The target is the lysine N-acyltransferase MbtK from Streptomycetaceae: MRETPQGGIAGEATLLVPATEEHLPLLARWFADPEFVRGWGGRPLTREEVAAKYTGRRRPAVESLLVLQGADPVGYAQYVPAGPLEGGIDMVLLPRAQGRGLGPDAARALVRHLHTVLGWERVTVDPEACDHRAVRAWTKAGFRPVGPQGSQLLMESLE

The starting design is an 89-residue minibinder: MEELDLDLSRIAFVFFREQLYSIELGDDPDLSFSYEDGESLVTINGETYRARELPADDDDDDDRDLAERRFLLTREGEEYELIVLYRRR

Modelled complex:
Amino acid sequence: MRETPQGGIAGEATLLVPATEEHLPLLARWFADPEFVRGWGGRPLTREEVAAKYTGRRRPAVESLLVLQGADPVGYAQYVPAGPLEGGIDMVLLPRAQGRGLGPDAARALVRHLHTVLGWERVTVDPEACDHRAVRAWTKAGFRPVGPQGSQLLMESLE
Amino acid sequence: MEELDLDLSRIAFVFFREQLYSIELGDDPDLSFSYEDGESLVTINGETYRARELPADDDDDDDRDLAERRFLLTREGEEYELIVLYRRR
Repeated sequence: MRETPQGGIAGEATLLVPATEEHLPLLARWFADPEFVRGWGGRPLTREEVAAKYTGRRRPAVESLLVLQGADPVGYAQYVPAGPLEGGIDMVLLPRAQGRGLGPDAARALVRHLHTVLGWERVTVDPEACDHRAVRAWTKAGFRPVGPQGSQLLMESLE
Repeated sequence: MEELDLDLSRIAFVFFREQLYSIELGDDPDLSFSYEDGESLVTINGETYRARELPADDDDDDDRDLAERRFLLTREGEEYELIVLYRRR
């Protein structure tokens, strides 16, 4: 079985599929938008930066995914191995897709996949601690706080 | 203005003035609710504020584990948002 299934990683209302070079026009528009980037962190990116980071060129060190609702791309996700049975994830949705339970749904599906298919024993996230929406969303997805890390809150999901 | 009633034993997180308090990790914002002279009051970190509950965020009510309540805290002309996340049980 491949790391990411051919049919994607399915939640109740979402589907995560591999991001590829074919998605570059879409991803470049998203990461150039300051509102989208505010949810991800950092500054708006150039097309070349997006191509390098988020279209799958860094596999297997970074696994890049699109979050779909039906056929509609609504966000970006990734997971990053940090050891043989552990690693981190991150996710951002388009503003129009927020507040509808899609983030927690996709996050639960990704975490379940990492635990059950890849055998990870520990999955982490590190939202900004003052970002109550992110903290709530990750908590709804089953993550629990571990402790502060600078301006961020380290949270984990254990098998 | 009605008396605010929140079961403090179920609070998981408190967000106030760019600070996160994780109750599960042992943080203690010294949070309490009271009602005096027809006004709802919140004490947090030793200071007392007049409190008014705000509508919940745009998130739906279907929270399997965690619910949100939001308050506007006012003191000496300053306004701050208090957000409390608590578990259903």

The site on MbtK centers on a helix carrying H132, R133, V135, R136, T139 and K140. Beside it lie the loop residues A129 to D131 and strands bearing R144 to G147 and L153, with G99 in a separate loop. Chemically, it is a nonpolar patch accompanied by several positive charges.

The starting binder meets the nonpolar part with F13 and F15 from strand 1, L20 from strand 2 and L25 from a loop. Its L66, I83 and L85, from strands 6 and 7, rest against the helix, and an aspartate-rich loop reaches toward the basic side chains. All structures and outcomes here are computed predictions, not measurements. Each candidate is compared with the template, the best design up to that point.

## Candidate 1: R64D

R64D is expected to improve binding. The binder's loop arginine forms a salt bridge with target E12 but also sits near the like-charged target R108. Aspartate trades both for packing and a salt bridge with target K140. Binder D60 and D61 also pick up bridges to target R136 and K140, respectively, while binder E68 loses its bridge to R136. A more acidic loop appears to suit this basic helix, and R64D enters the template.

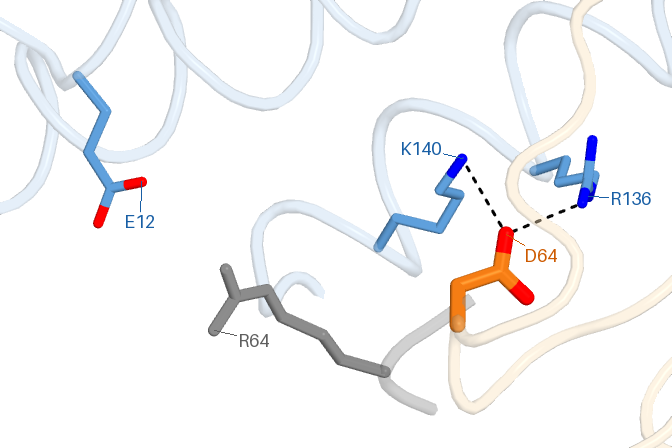
R64D with target E12, R136 and K140, showing the old side chain in gray, the new one in orange and target residues in blue. Each close-up shows one of several predicted models, with close polar atoms joined by dashes; some don't hold up in repeat predictions, and the text doesn't count them.

## Candidate 2: F15H and E18F

I'd call F15H with E18F a loser for predicted binding, by a wide margin. In the template, F15 lies against target C130, H132 and V135, while the binder's loop residue E18 only grazes C130. The variant cannot be placed reliably. I suspect the smaller, more polar histidine is a poor substitute for the phenyl ring, though E18F may contribute.

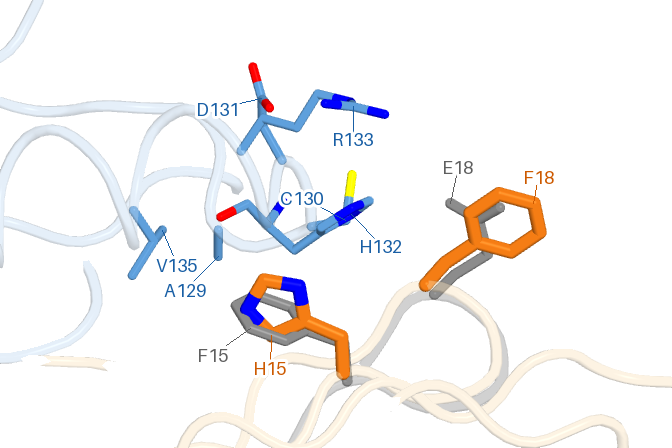
F15H and E18F laid onto the template's pose, beside target A129 to R133 and V135.

## Candidate 3: F13S and F15L

Flagging F13S with F15L: predicted to be much looser than the template. Both rings project from strand 1, with F13 covering target V135 and P145 and F15 sharing V135. No dependable pose emerges without them. Serine gives up most of the nonpolar surface and leucine lacks the flat aromatic face, so lost packing is a reasonable explanation for the pair.

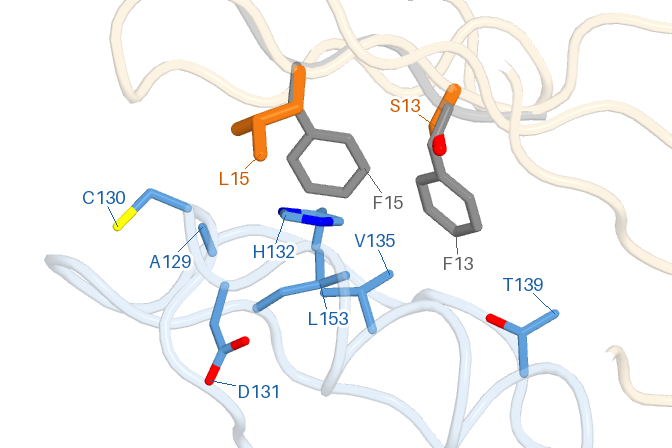
F13S and F15L laid onto the template's pose, with target residues including C130, H132, V135 and L153.

## Candidate 4: D59L

The modeled complex suggests that D59L leaves binding about where the template has it. The loop aspartate rests on target G99, and leucine merely brushes that residue. Neither this contact nor this particular charge seems to matter much. The template keeps D59.

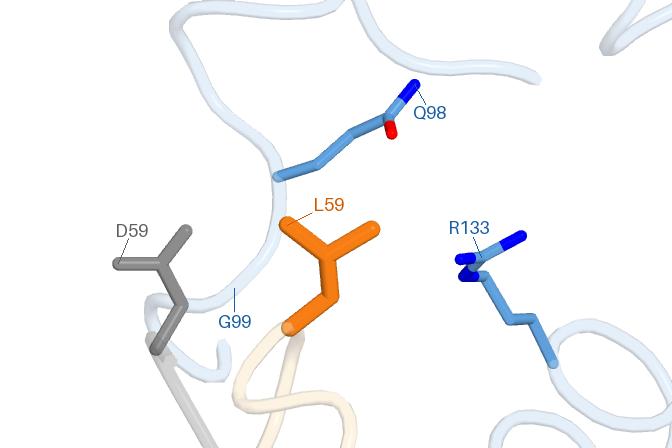
D59L near target Q98, G99 and R133, with the old binder laid onto the new pose.

## Candidate 5: L20W and S22V

For L20W with S22V, the computed result is a large loss of binding relative to the template. On strand 2, L20 fits against target A129 and L153, and S22 just reaches target P145. The variant has no trustworthy placement. Tryptophan may be too bulky for the space leucine fills, but its effect cannot be separated from the valine's.

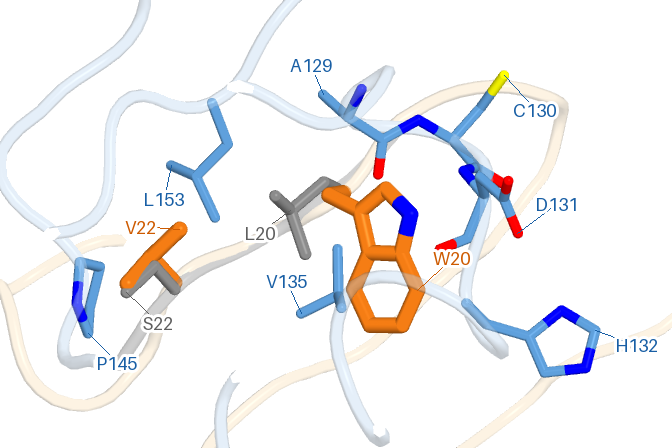
L20W and S22V laid onto the template's pose, with target residues including A129, P145 and L153.

## Candidate 6: F15N and R87Y

F15N with R87Y is expected to weaken binding. Asparagine hydrogen-bonds to the backbone of target C130, replacing the ring's packing on C130, H132 and V135. On strand 7, R87 only skims target T139, and tyrosine skims T139 and R144. Binder D59 also leaves target G99, and binder D61 loses its bridge to K140. The new hydrogen bond apparently does not repay what is lost.

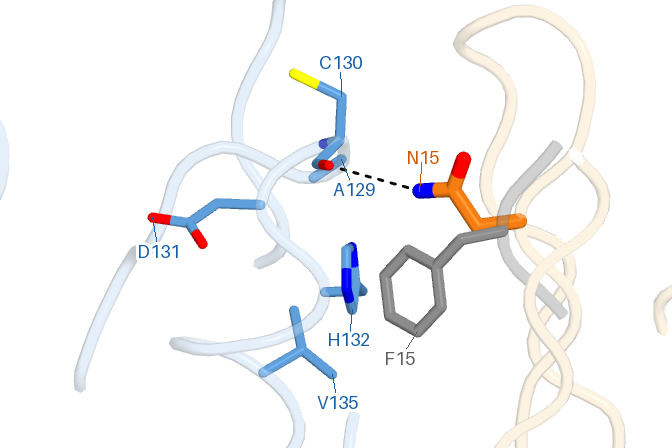
F15N with target A129 to H132 and V135.

## Candidate 7: E24R and D60E

I'd call E24R with D60E a predicted loser against the template. The binder's loop residue E24 pairs with target R144 and lies on P145. Arginine packs against both, but puts positive charge next to positive charge. Lengthening D60 to glutamate exchanges its salt bridge with target R136 for contact with target G99 and R100. Either lost charge pair could account for the result.

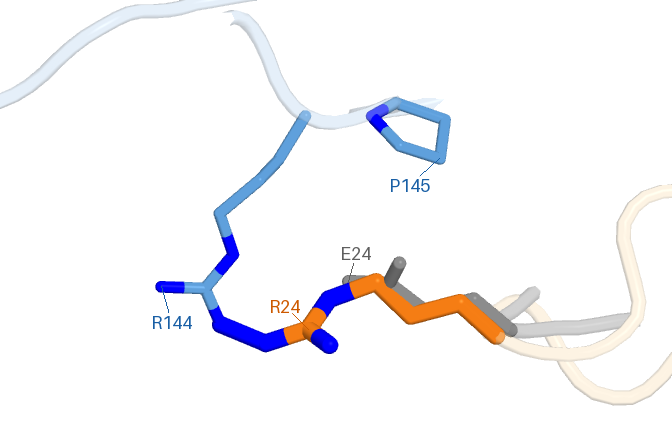
E24R with target R144 and P145.

## Candidate 8: L25A and I83V

Flagging L25A with I83V: probably far looser than the template, by prediction. L25 covers target P145 and V146, whereas alanine hardly reaches P145, and neighboring binder E24 loses its packing there too. Valine at 83 retains the contact with target H132, which gains a hydrogen bond from binder E68. The contacts point toward L25A as the costlier change, although neither is tested alone.

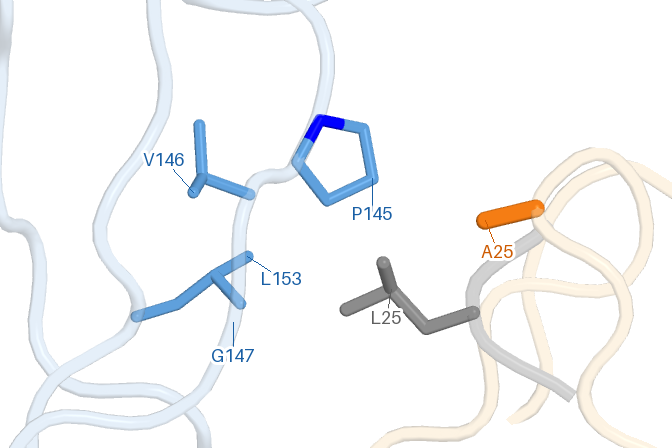
L25A with target P145, V146, G147 and L153.

## Candidate 9: D57E and A67L

The modeled complex suggests that D57E with A67L tightens binding. Loop position 57 bridges to target R133 with either acid, and position 67 on strand 6 makes only glancing contact with target R136 before and after. Binder D59 loses its contact with G99, and binder D61 its bridge to K140. Glutamate's extra reach might help, but the contacts do not explain the gain. Both changes join R64D in the template.

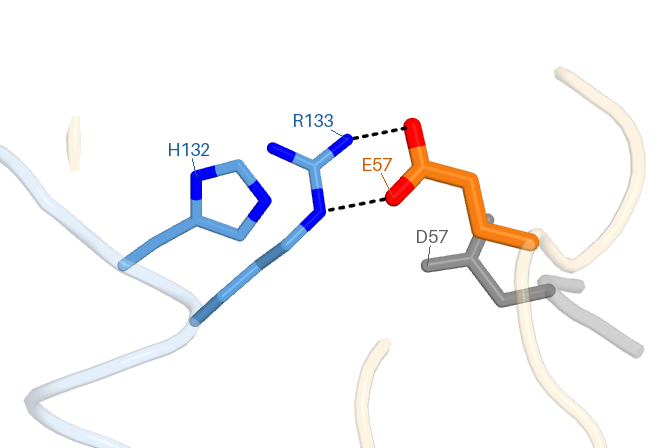
D57E with target H132 and R133.

## Candidate 10: L66Q and E68R

With L66Q and E68R, predicted binding falls far below the template's. On strand 6, L66 makes a backbone hydrogen bond with target R136 and packs against R136 and T139, while E68 lightly touches target H132 and R136. The variant's pose is too uncertain to read. Glutamine makes a packing position polar and arginine brings positive charge toward a basic helix, so both are plausible liabilities.

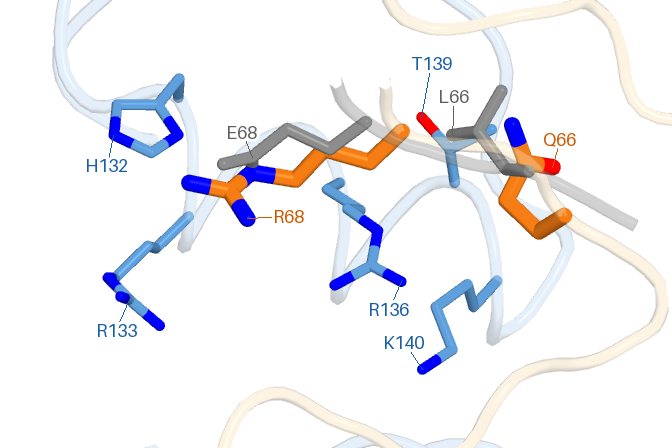
L66Q and E68R with target H132, R133, R136, T139 and K140.

## Candidate 11: F15Y and E24N

F15Y with E24N is expected to weaken binding greatly. Tyrosine hydrogen-bonds to the backbone of target A129 and lies along C130, D131 and H132, but no longer packs on V135. Asparagine at 24 holds no steady contact, giving up target R144 and P145. Binder R87 moves away from the like-charged R144, evidently without making up the difference. The altered ring contacts, the missing salt bridge or both may be responsible.

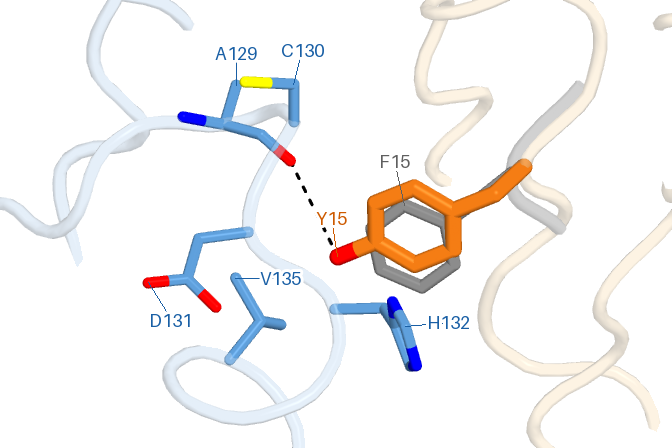
F15Y with target A129 to H132 and V135.

## Candidate 12: L85M

I'd call L85M a loser for modeled binding. The strand 7 leucine rests on target R136. Methionine keeps that contact and adds target H132, but binder F15 loses its packing on C130. The longer, more flexible side chain may disturb the fit around F15, a reminder that an added contact can come at a price elsewhere.

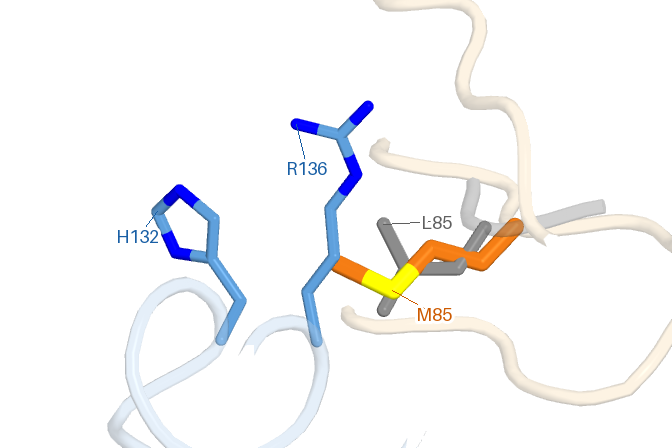
L85M with target H132 and R136.

## Candidate 13: A12Q and E68A

Flagging A12Q with E68A: predicted to be tighter than the template. On the binder's strand 1, A12 has no steady contact and glutamine just brushes target T139. Position 68 grazes target H132 and R136 with either side chain. The main differences lie elsewhere: binder F13, L66 and L85 gain packing on target L153, K140 and V135, respectively, and binder R87 is no longer close to target R144. Trimming an unpaired glutamate may let the strands settle more closely, though the credit belongs to the pair. Both changes enter the template.

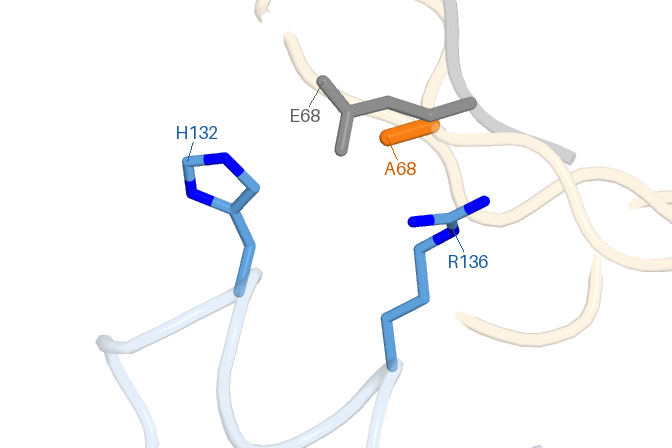
E68A with target H132 and R136.

## Candidate 14: E24R and I83R

The modeling suggests that E24R with I83R loosens binding severely. The changes remove the acid paired with target R144 and the isoleucine lying on target H132, and no credible pose results. Added arginines are probably unwelcome on such a basic surface, consistent with the earlier candidate containing E24R.

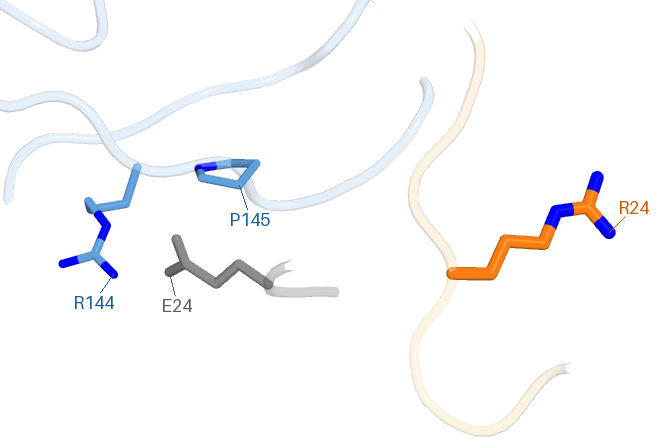
E24R laid onto the template's pose, beside target R144 and P145.

## Candidate 15: F15H and I83N

For F15H with I83N, the predicted result is a large loss of binding. F15 and I83 both pack against target H132, and F15 also covers C130 and V135. The variant cannot be positioned with confidence, so I can only infer that polar replacements undermine the packing around that histidine.

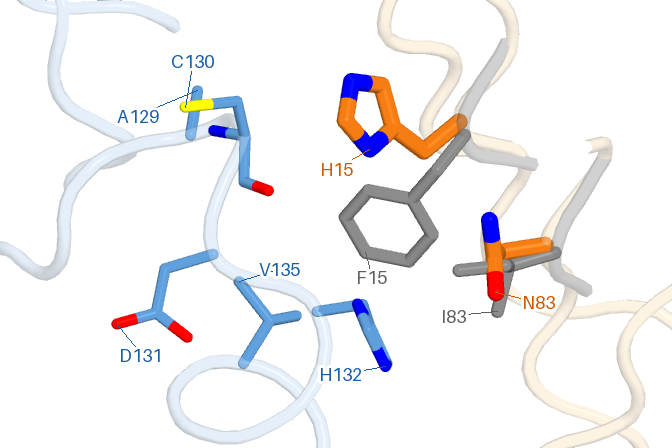
F15H and I83N laid onto the template's pose, with target A129 to H132 and V135.

## Candidate 16: A56P

A56P is expected to leave binding essentially as it is. Neither alanine nor proline at this loop position makes a lasting contact with the target, and the loop seems to tolerate the stiffer backbone. The template keeps A56.

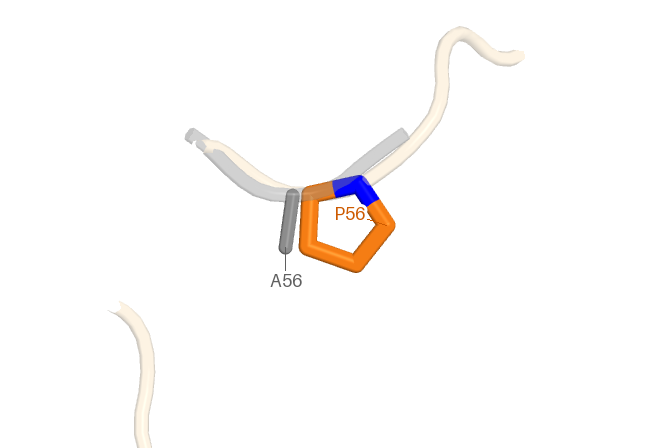
A56P, with no target residue close enough to be drawn.

## The final design and what the site favors

The best design is candidate 13, which carries A12Q, D57E, R64D, A67L and E68A: MEELDLDLSRIQFVFFREQLYSIELGDDPDLSFSYEDGESLVTINGETYRARELPAEDDDDDDDDLLARRFLLTREGEEYELIVLYRRR

It is predicted to bind far better than the starting design, and its interface is modeled with confidence.

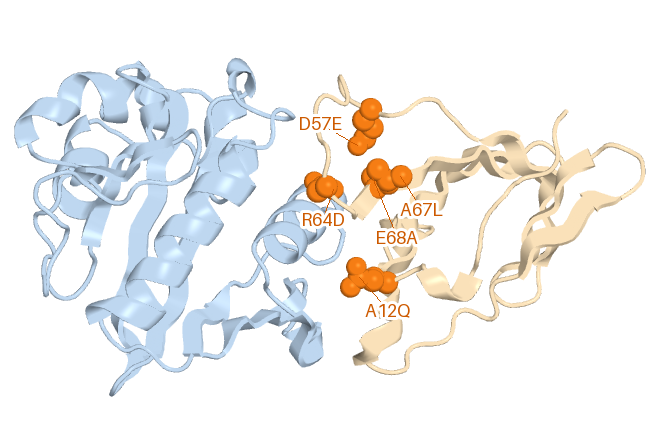
The final complex, with the target in pale blue, the binder in pale orange and side chains that differ from the start as orange spheres.

The predictions favor a closely fitted nonpolar face. Binder F13 covers target V135, P145 and L153, and F15 covers C130, H132 and V135. Leucines at binder positions 20 and 25 extend this face over target A129, L153, P145 and V146, while binder L66, I83 and L85 lay branched side chains along the helix. Most evidence for these positions comes from paired changes, and only L85 is tested alone.

Around that face, they favor acids that reach specific partners: binder E24 with target R144, E57 and D58 with target R133, and D64 with target K140. Binder positions 56 and 59 tolerate the changes tried, and alanine at 68 does well alongside glutamine at 12. The things to avoid appear to be arginine near the target's basic residues, polar or smaller side chains in the nonpolar face, extra bulk or length at 20 and 85, and hydrogen bonds gained at the expense of F15's packing.